# Interface edits in a minibinder against Paramecium succinate dehydrogenase assembly factor 3

Target sequence: MDQLKGIGMQVFYTILKQHRRKLRPEMRILGDAYVKEEFRQAHQKANQEQYIEFLKRWAIYIEELDKSKQIGRDLTSEEKALLNEDQIDNLAKLKEFSKQQKSE

Starting binder, 82 residues: SSVAKEVEEVIKNISEKSLEEVFKEIEEILEKLKGMPAIYNTFAPLFQGLANIYKQGKEDKLVKLLIRIVLKKLLKSIRKAQ

Here is the predicted structure of the unmutated complex.
């Protein structure tokens, strides 16, 4: 787990760097806030498998950010979808759904 | 330096190489970095973690994206040390 969190910190810093390079100031603030909270929650709540899937999602987000060379822009629809998707929350929702089905 | 150029070449060609080739090249780079203990001790565990992710059967493209991110940080660290 410590190795995964080390990789995650590099991913996190890369996202913030790309937000500075690509996004207009208001969008930076929004994007930074989302990413900071998502990483805080993942570091507190995610198990190893969940954290690997979390990192894969953010690696894809970085790749999407890199596709456009435009600076001072808004996030694209693809980037917004990736940023707004909470992989940890999605996994938690799947666990809750499974518990409901079993209790029925 | 030669080590920095080796790291640059792995980053440049990673999408075209197998993960087995990439990890072999990373191991060779890490051997050379044993002479730079601060950098070695920082990055060797990260690449071991990436190898473990790969062994869990994760998709090659996604593992390569994570490797590229870590290699770029390694390159920056090597350049600062020289």
């Amino acid at each position: 787990m410590d190795q995964l969190k080390g990789i995650g910190m590099q991913v996190f810093y890369t996202i913030l760097k790309q937000h500075r390079r690509k996004l207009r100031p208001e969008m930076r603030i929004l994007g930074d806030a989302y990413v900071k909270e998502e990483f805080r929650q993942a570091h507190q709540k995610a198990n190893q498998e969940q954290y690997i899937e979390f990192l894969k999602r953010w690696a894809i987000y970085i790749e999407e950010l890199d596709k456009s060379k435009q600076i001072g822009r808004d996030l694209t629809s693809e980037e917004k979808a990736l940023l707004n998707e909470d992989q940890i929350d999605n996994l938690a929702k799947l666990k809750e759904f499974s518990k409901q089905q079993k209790s029925e | 330096s030669s080590v920095a150029k080796e790291v640059e070449e792995v980053i440049k060609n990673i999408s075209e190489k197998s993960l087995e080739e990439v990890f072999k090249e990373i191991e060779e780079i890490l051997e050379k970095l044993k002479g730079m203990p601060a950098i070695y001790n920082t990055f060797a565990p990260l690449f071991q973690g990436l190898a473990n992710i790969y062994k869990q059967g994760k998709e090659d493209k996604l593992v390569k994206l994570l490797i590229r991110i870590v290699l770029k940080k390694l390159l920056k660290s090597i350049r600062k040390a020289q």

The site on succinate dehydrogenase assembly factor 3 was a helical surface of mixed character. Binder helix 3 lay against target Gln3, Leu4, Gly6, Ile7 and Ile52. Binder helix 4 met target Gln10 and Val11, as well as target Lys56, Ala59, Ile60 and Glu63. All structures and outcomes were computed predictions, not laboratory measurements.

Each mutant was made from and compared with the working design, the best sequence up to that point. Residues belong to the binder unless assigned to the target.

## 1. Arg68→Lys

Arg68, in helix 4, had no stable contact with the target. The Lys68 mutant was predicted to bind about as well as the working design and was not retained. Lysine also found no partner, consistent with a charge-preserving swap at a position contributing little to the interface.

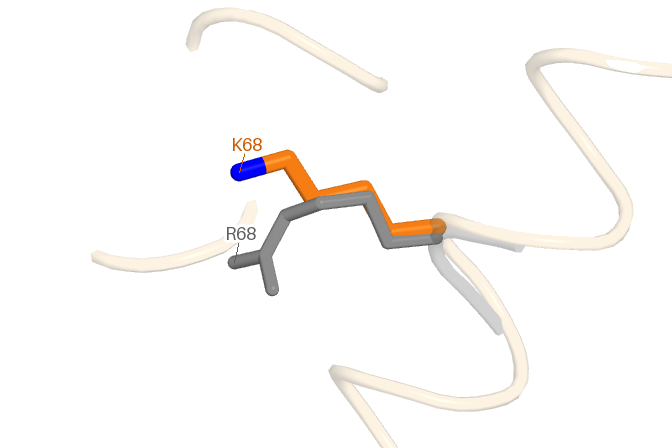
Arg68→Lys, with the old side chain gray and the new one orange; target residues, blue in other close-ups, are too distant to appear. Throughout, dashed lines are the polar contacts of just the one model drawn; only those that persist from model to model count as bonds in the text.

## 2. Leu65→Glu

Leu65, in helix 4, rested against target Ala59 and Glu63. With Leu65→Glu, predicted binding weakened, and the edit was dropped. The mutant could not be placed reliably on the target. Glutamate probably sacrificed nonpolar packing while bringing a negative charge close to target Glu63.

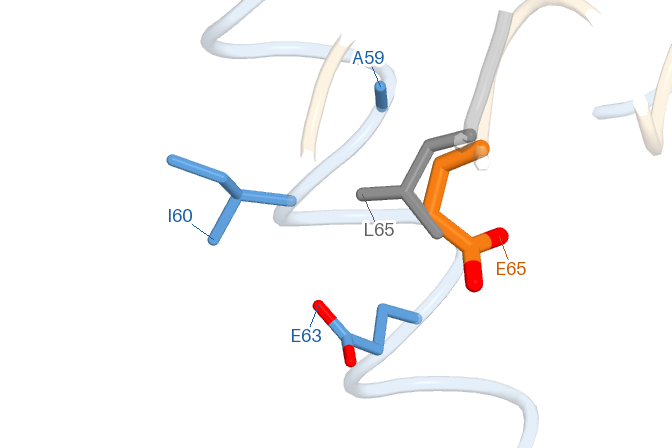
Leu65→Glu beside target Ala59, Ile60 and Glu63.

## 3. Lys73→Asn

Lys73, in helix 4, lay against target Gln10. Modeling suggested that the binder gained a great deal of affinity upon Lys73→Asn, and this mutant became the working design. Asn73 hydrogen-bonded to the backbone and side chain of target Gln10 and to target Thr14. Its short amide, both a donor and an acceptor, apparently suited this polar patch. Leu46 also reached target Gln10, Ile69 reached target Thr14, and the Lys58 salt bridge moved from target Glu53 to target Glu49.

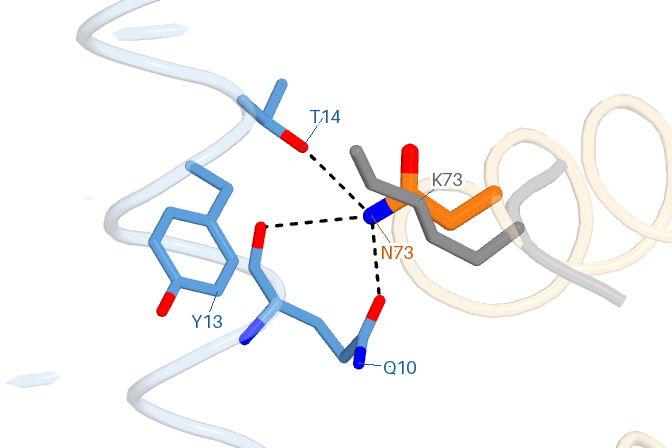
Lys73→Asn with target Gln10, Tyr13 and Thr14.

## 4. Leu46→Tyr

Leu46, in helix 3, covered target Gly6, Ile7 and Gln10. Once tyrosine was in place, the binder was predicted to bind far more loosely, so leucine stayed. Tyr46 touched the same residues and Asn73 added packing against target Gln10, but Asn52 lost its hydrogen bond to target Gln3. The bulkier ring may have altered how helix 3 sat.

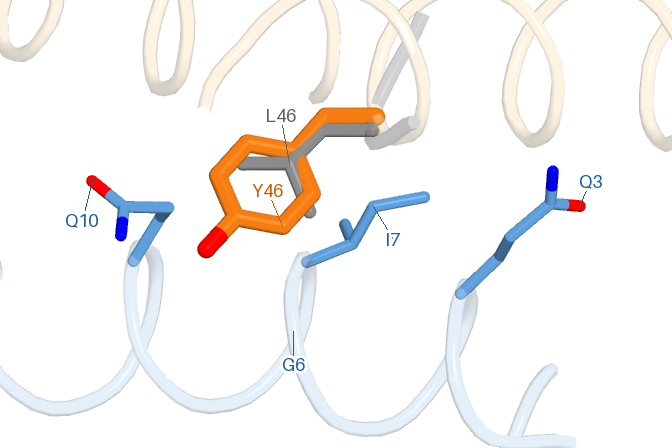
Leu46→Tyr against target Gln3, Gly6, Ile7 and Gln10.

## 5. Val70→Ser

Val70, in helix 4, contacted target Gln10. According to the prediction, the Ser70 mutant bound far worse than the working design, and it was discarded. No dependable bound structure emerged. A small hydroxyl side chain plausibly could not replace the nonpolar support that valine gave this part of the interface.

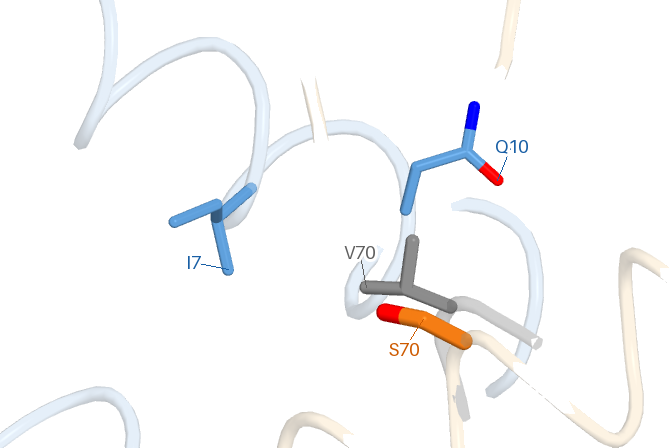
Val70→Ser near target Ile7 and Gln10.

## 6. Ile53→Trp

Ile53, in helix 3, sat against target Leu4 and Ile52. Introducing tryptophan sharply decreased the computed affinity, and the edit was not kept. Trp53 retained both partners, but Gln48 and Asn52 parted from target Gln3, and Lys58 from target Ile52. The indole was probably too large to fit without displacing its neighbors.

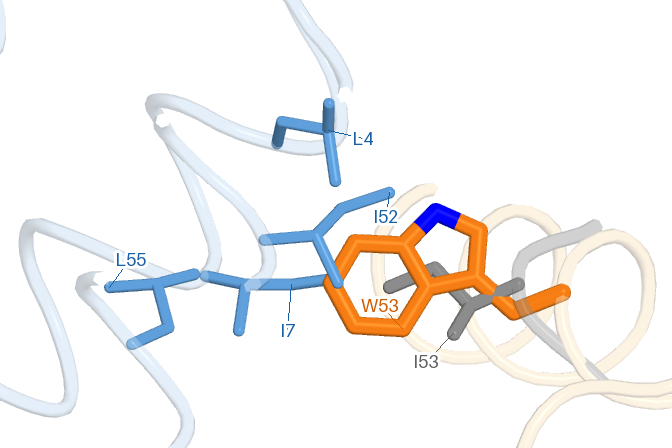
Ile53→Trp among target Leu4, Ile7, Ile52 and Leu55.

## 7. Asn73→Thr

Asn73 hydrogen-bonded to target Gln10 and Thr14. The Thr73 mutant was predicted to be a much looser binder than the working design, which stood unchanged. Threonine touched and hydrogen-bonded to target Gln10, but the bonds to that residue's backbone and to target Thr14 were gone. Its hydroxyl presumably lacked the amide's reach. Lys76 no longer sat near the like-charged target Lys17, but this did not compensate.

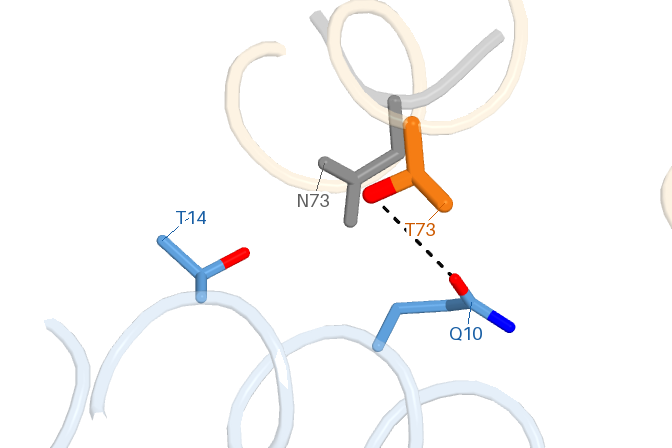
Asn73→Thr with target Gln10 and Thr14.

## 8. Asn52→Thr

Asn52, in helix 3, formed a hydrogen bond with target Gln3. With Asn52→Thr, modeled binding weakened, and asparagine was kept. Thr52 made no lasting contact, Gln48 left target Gln3, and Lys58 lost its salt bridge to target Glu49. The shorter, branched side chain probably could not span the gap to target Gln3.

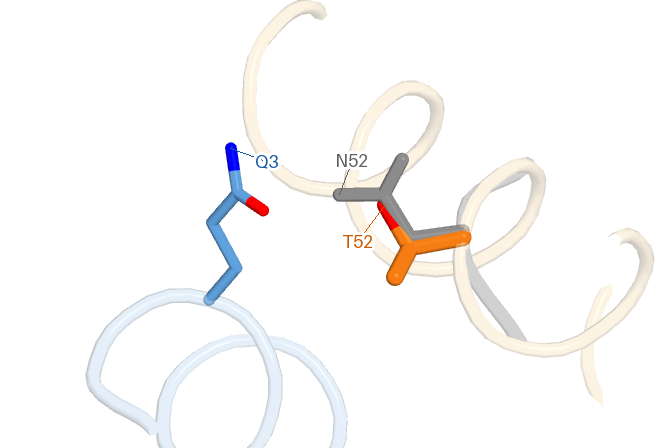
Asn52→Thr near target Gln3.

## 9. Pro45→Lys + Leu66→Val

Pro45, in helix 3, grazed target Gln3, while Leu66, in helix 4, lightly contacted target Val11, Leu55 and Ala59. Modeling suggested a large loss of affinity, and neither edit was carried forward. The mutant's position on the target was uncertain. Losing proline's rigidity or shortening the leucine might have disturbed the binder's own structure, but the two effects could not be separated.

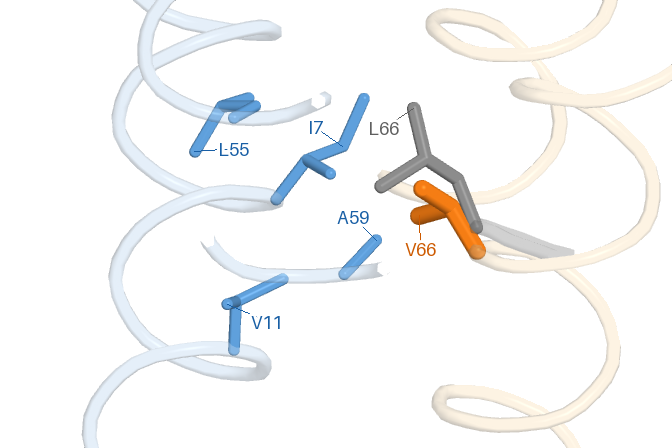
Leu66→Val with target Ile7, Val11, Leu55 and Ala59.

## 10. Lys76→Glu

Lys76, in helix 4, lay close to another positive residue, target Lys17. Once glutamate replaced it, the binder was predicted to bind more tightly, and the mutant became the working design. Glu76 formed a salt bridge with target Lys17. Exchanging repulsion for attraction was the likely benefit in this sequence background.

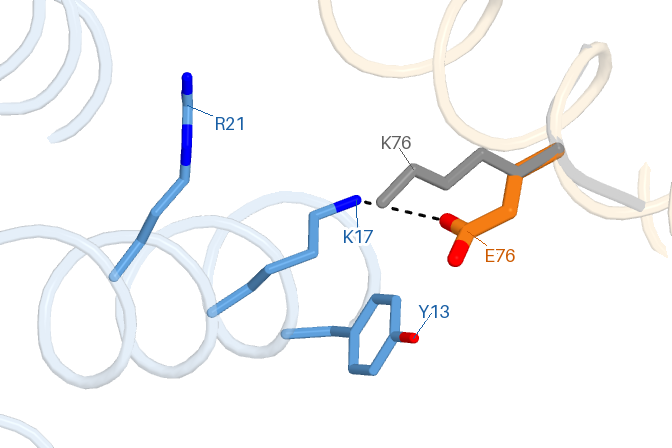
Lys76→Glu facing target Tyr13, Lys17 and Arg21.

## 11. Leu46→Tyr

This edit was repeated with Glu76 present and Leu46 still covering target Gly6, Ile7 and Gln10. According to the prediction, the mutant bound worse than the working design, and it was set aside. Tyr46 kept target Gly6 and Gln10 but lost target Ile7. Leu65 gained contact with target Glu63, whereas Gln48 left target Gln3, Val70 left target Gln10, and Asn73 lost its bond to the target backbone. Again, the ring seemed to unsettle surrounding contacts.

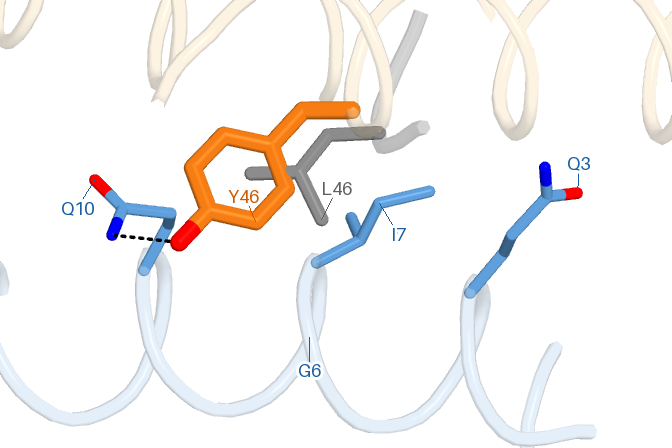
Leu46→Tyr with target Gln3, Gly6, Ile7 and Gln10.

## 12. Glu59→Asp + Glu76→Lys

Glu59, in the loop before helix 4, formed a salt bridge with target Lys56, as Glu76 did with target Lys17. Introducing both edits decreased the predicted affinity, so the glutamates remained. Asp59, perhaps too short, had no consistent partner, and Lys76 again faced a like charge. Either lost bridge could have contributed.

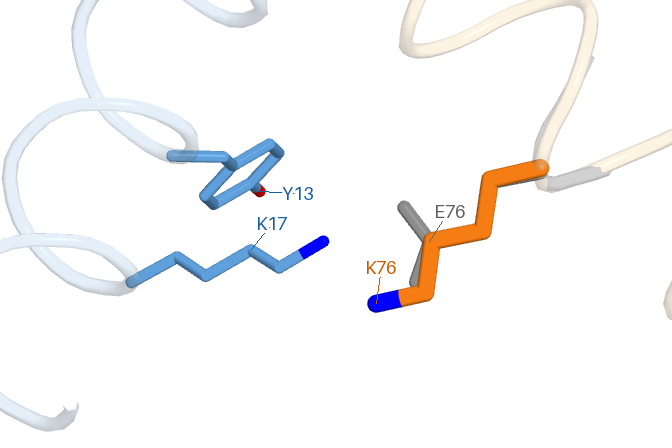
Glu76→Lys beside target Tyr13 and Lys17.

## 13. Ile69→Glu + Asn73→Met

Ile69, in helix 4, nestled among target Val11, Thr14, Ala59 and Ile62, and Asn73 bonded to target Gln10 and Thr14. The double mutant was predicted to bind far more weakly than the working design and was rejected. It yielded no trustworthy complex. Placing a charge in a largely nonpolar pocket and removing the hydrogen-bonding amide were both plausible causes.

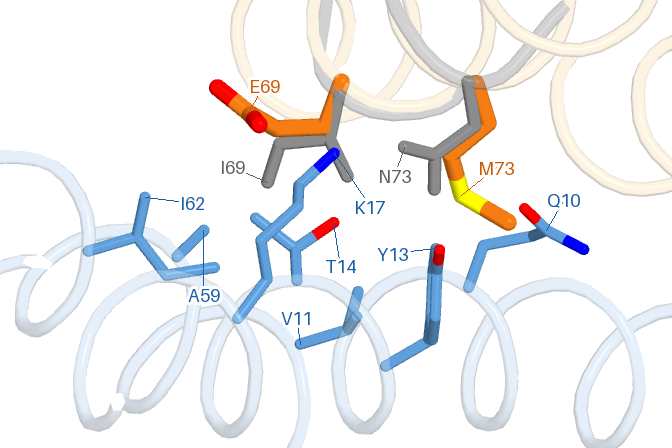
Ile69→Glu + Asn73→Met, overlaid on the earlier design's pose, with target Gln10, Val11, Thr14, Ala59 and Ile62 among the residues drawn.

## 14. Ile69→Leu

Ile69, in contact with target Val11, Thr14, Ala59 and Ile62, was next edited alone. With Ile69→Leu, predicted binding weakened, and isoleucine stayed. Leu69 touched target Gln10, Val11 and Thr14 but no longer target Ala59 or Ile62, and Asn73 lost its bond to the target backbone. Because the two side chains are isomers, shape rather than size probably mattered.

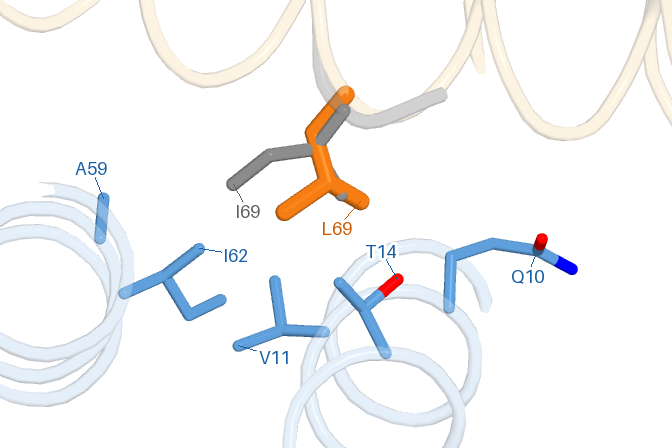
Ile69→Leu among target Gln10, Val11, Thr14, Ala59 and Ile62.

## 15. Gln48→Val + Ile69→Val

Gln48, in helix 3, leaned on target Gln3, and Ile69 occupied the same pocket as before. Modeling suggested that the binder lost affinity upon these edits, and neither was kept. Val48 still met target Gln3, but Val69 touched only target Gln10 and Val11. The Asn52 hydrogen bond and Glu59 salt bridge also disappeared. Valine may have underfilled the pocket, although an effect of Val48 could not be excluded.

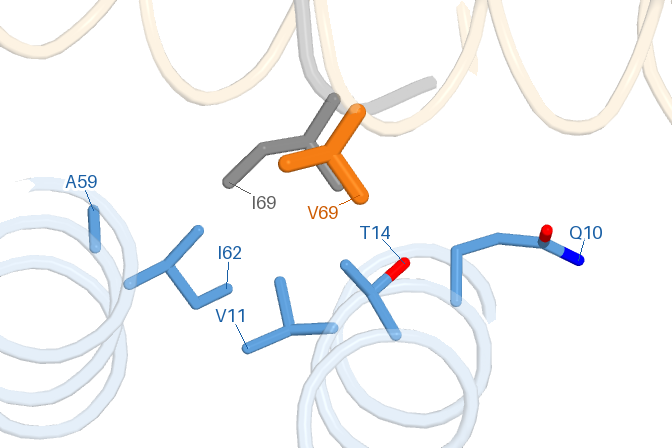
Ile69→Val with target Gln10, Val11, Thr14, Ala59 and Ile62.

## 16. Ile53→Leu + Lys72→Glu

Ile53 contacted target Leu4 and Ile52, whereas Lys72, in helix 4, had no regular target partner. Once both edits were made, the binder was predicted to bind more tightly, and both entered the working design. Leu53 kept the same partners and Glu72 acquired none, so the contacts did not explain the gain. Leucine's greater helix propensity or the altered surface charge might have helped.

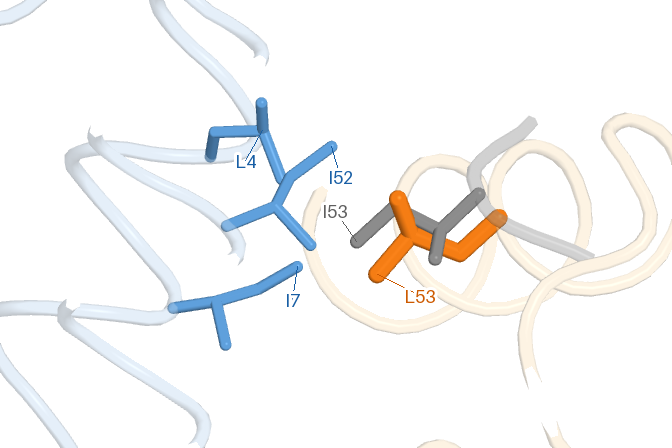
Ile53→Leu against target Leu4, Ile7 and Ile52.

## 17. Leu66→Trp

Leu66 now brushed target Ile7, Val11 and Ala59. According to the prediction, the Trp66 mutant bound worse than the working design, and it was not retained. Tryptophan pressed against target Leu55 and Lys56 and hydrogen-bonded to the backbone of the former, while Glu59 lost its salt bridge to the latter. Accommodating the ring apparently cost more than its new contacts returned.

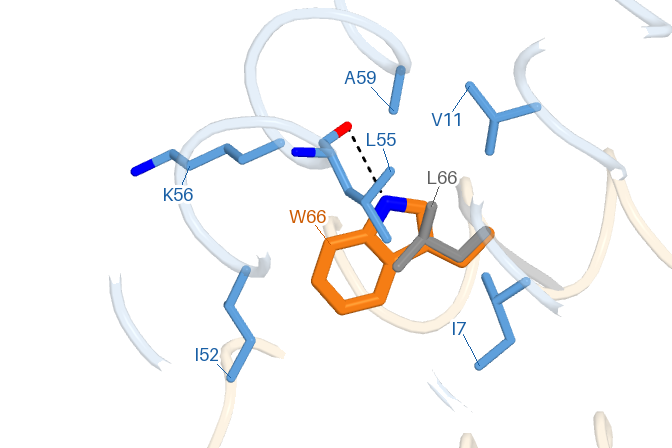
Leu66→Trp among target Ile7, Val11, Ile52, Leu55, Lys56 and Ala59.

## 18. Glu76→Lys

Glu76 was still paired with target Lys17. Introducing lysine left the predicted affinity essentially unchanged, and the working design kept glutamate. The salt bridge gave way to neighboring like charges, so the contacts did not account for this outcome. Comparison with mutant 10 suggested that the bridge's value depended on the background, which now included Leu53 and Glu72.

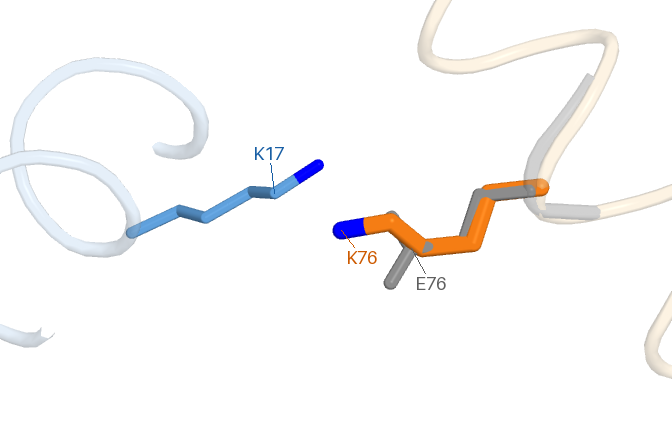
Glu76→Lys next to target Lys17.

## The resulting design and the target's preferences

The best design overall: SSVAKEVEEVIKNISEKSLEEVFKEIEEILEKLKGMPAIYNTFAPLFQGLANLYKQGKEDKLVKLLIRIVLENLLESIRKAQ

It carried Ile53→Leu + Lys72→Glu + Lys73→Asn + Lys76→Glu and was predicted to bind far better than the starting binder. In its confidently modeled interface, Asn73 also hydrogen-bonded to target Lys17.

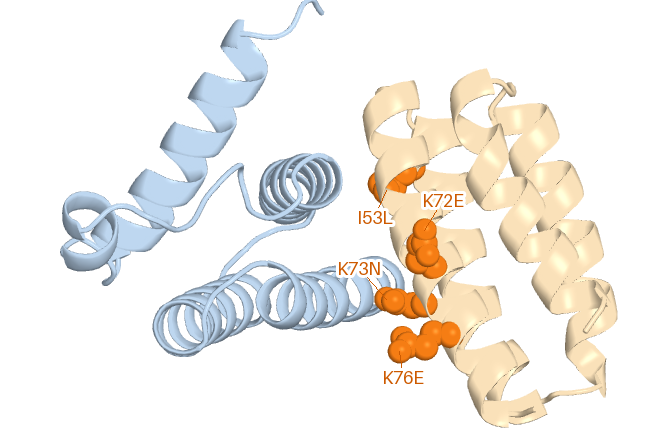
The whole complex, with the target pale blue, the binder pale orange and side chains differing from the start as orange spheres.

The predictions favored closely fitted aliphatic side chains bordered by well-placed polar groups. The clearest polar preference was for Asn73, whose amide engaged target Gln10 and Thr14 more fully than lysine or threonine did. Ile69 linked target Val11 with target Ala59 and Ile62, supported by Val70 on target Gln10 and Leu65 on target Ala59. In helix 3, the favored arrangement placed Leu46 over target Gly6 and Ile7, a leucine-sized residue at position 53 against target Leu4 and Ile52, and Asn52 within bonding distance of target Gln3.

Glutamates at positions 59 and 76 complemented target Lys56 and Lys17, although the first was never edited alone and the second helped inconsistently. The predictions disfavored large aromatics at positions 46, 53 and 66, an acid at 65, serine at 70, threonine at 52 or 73, and even the conservative change to leucine at 69.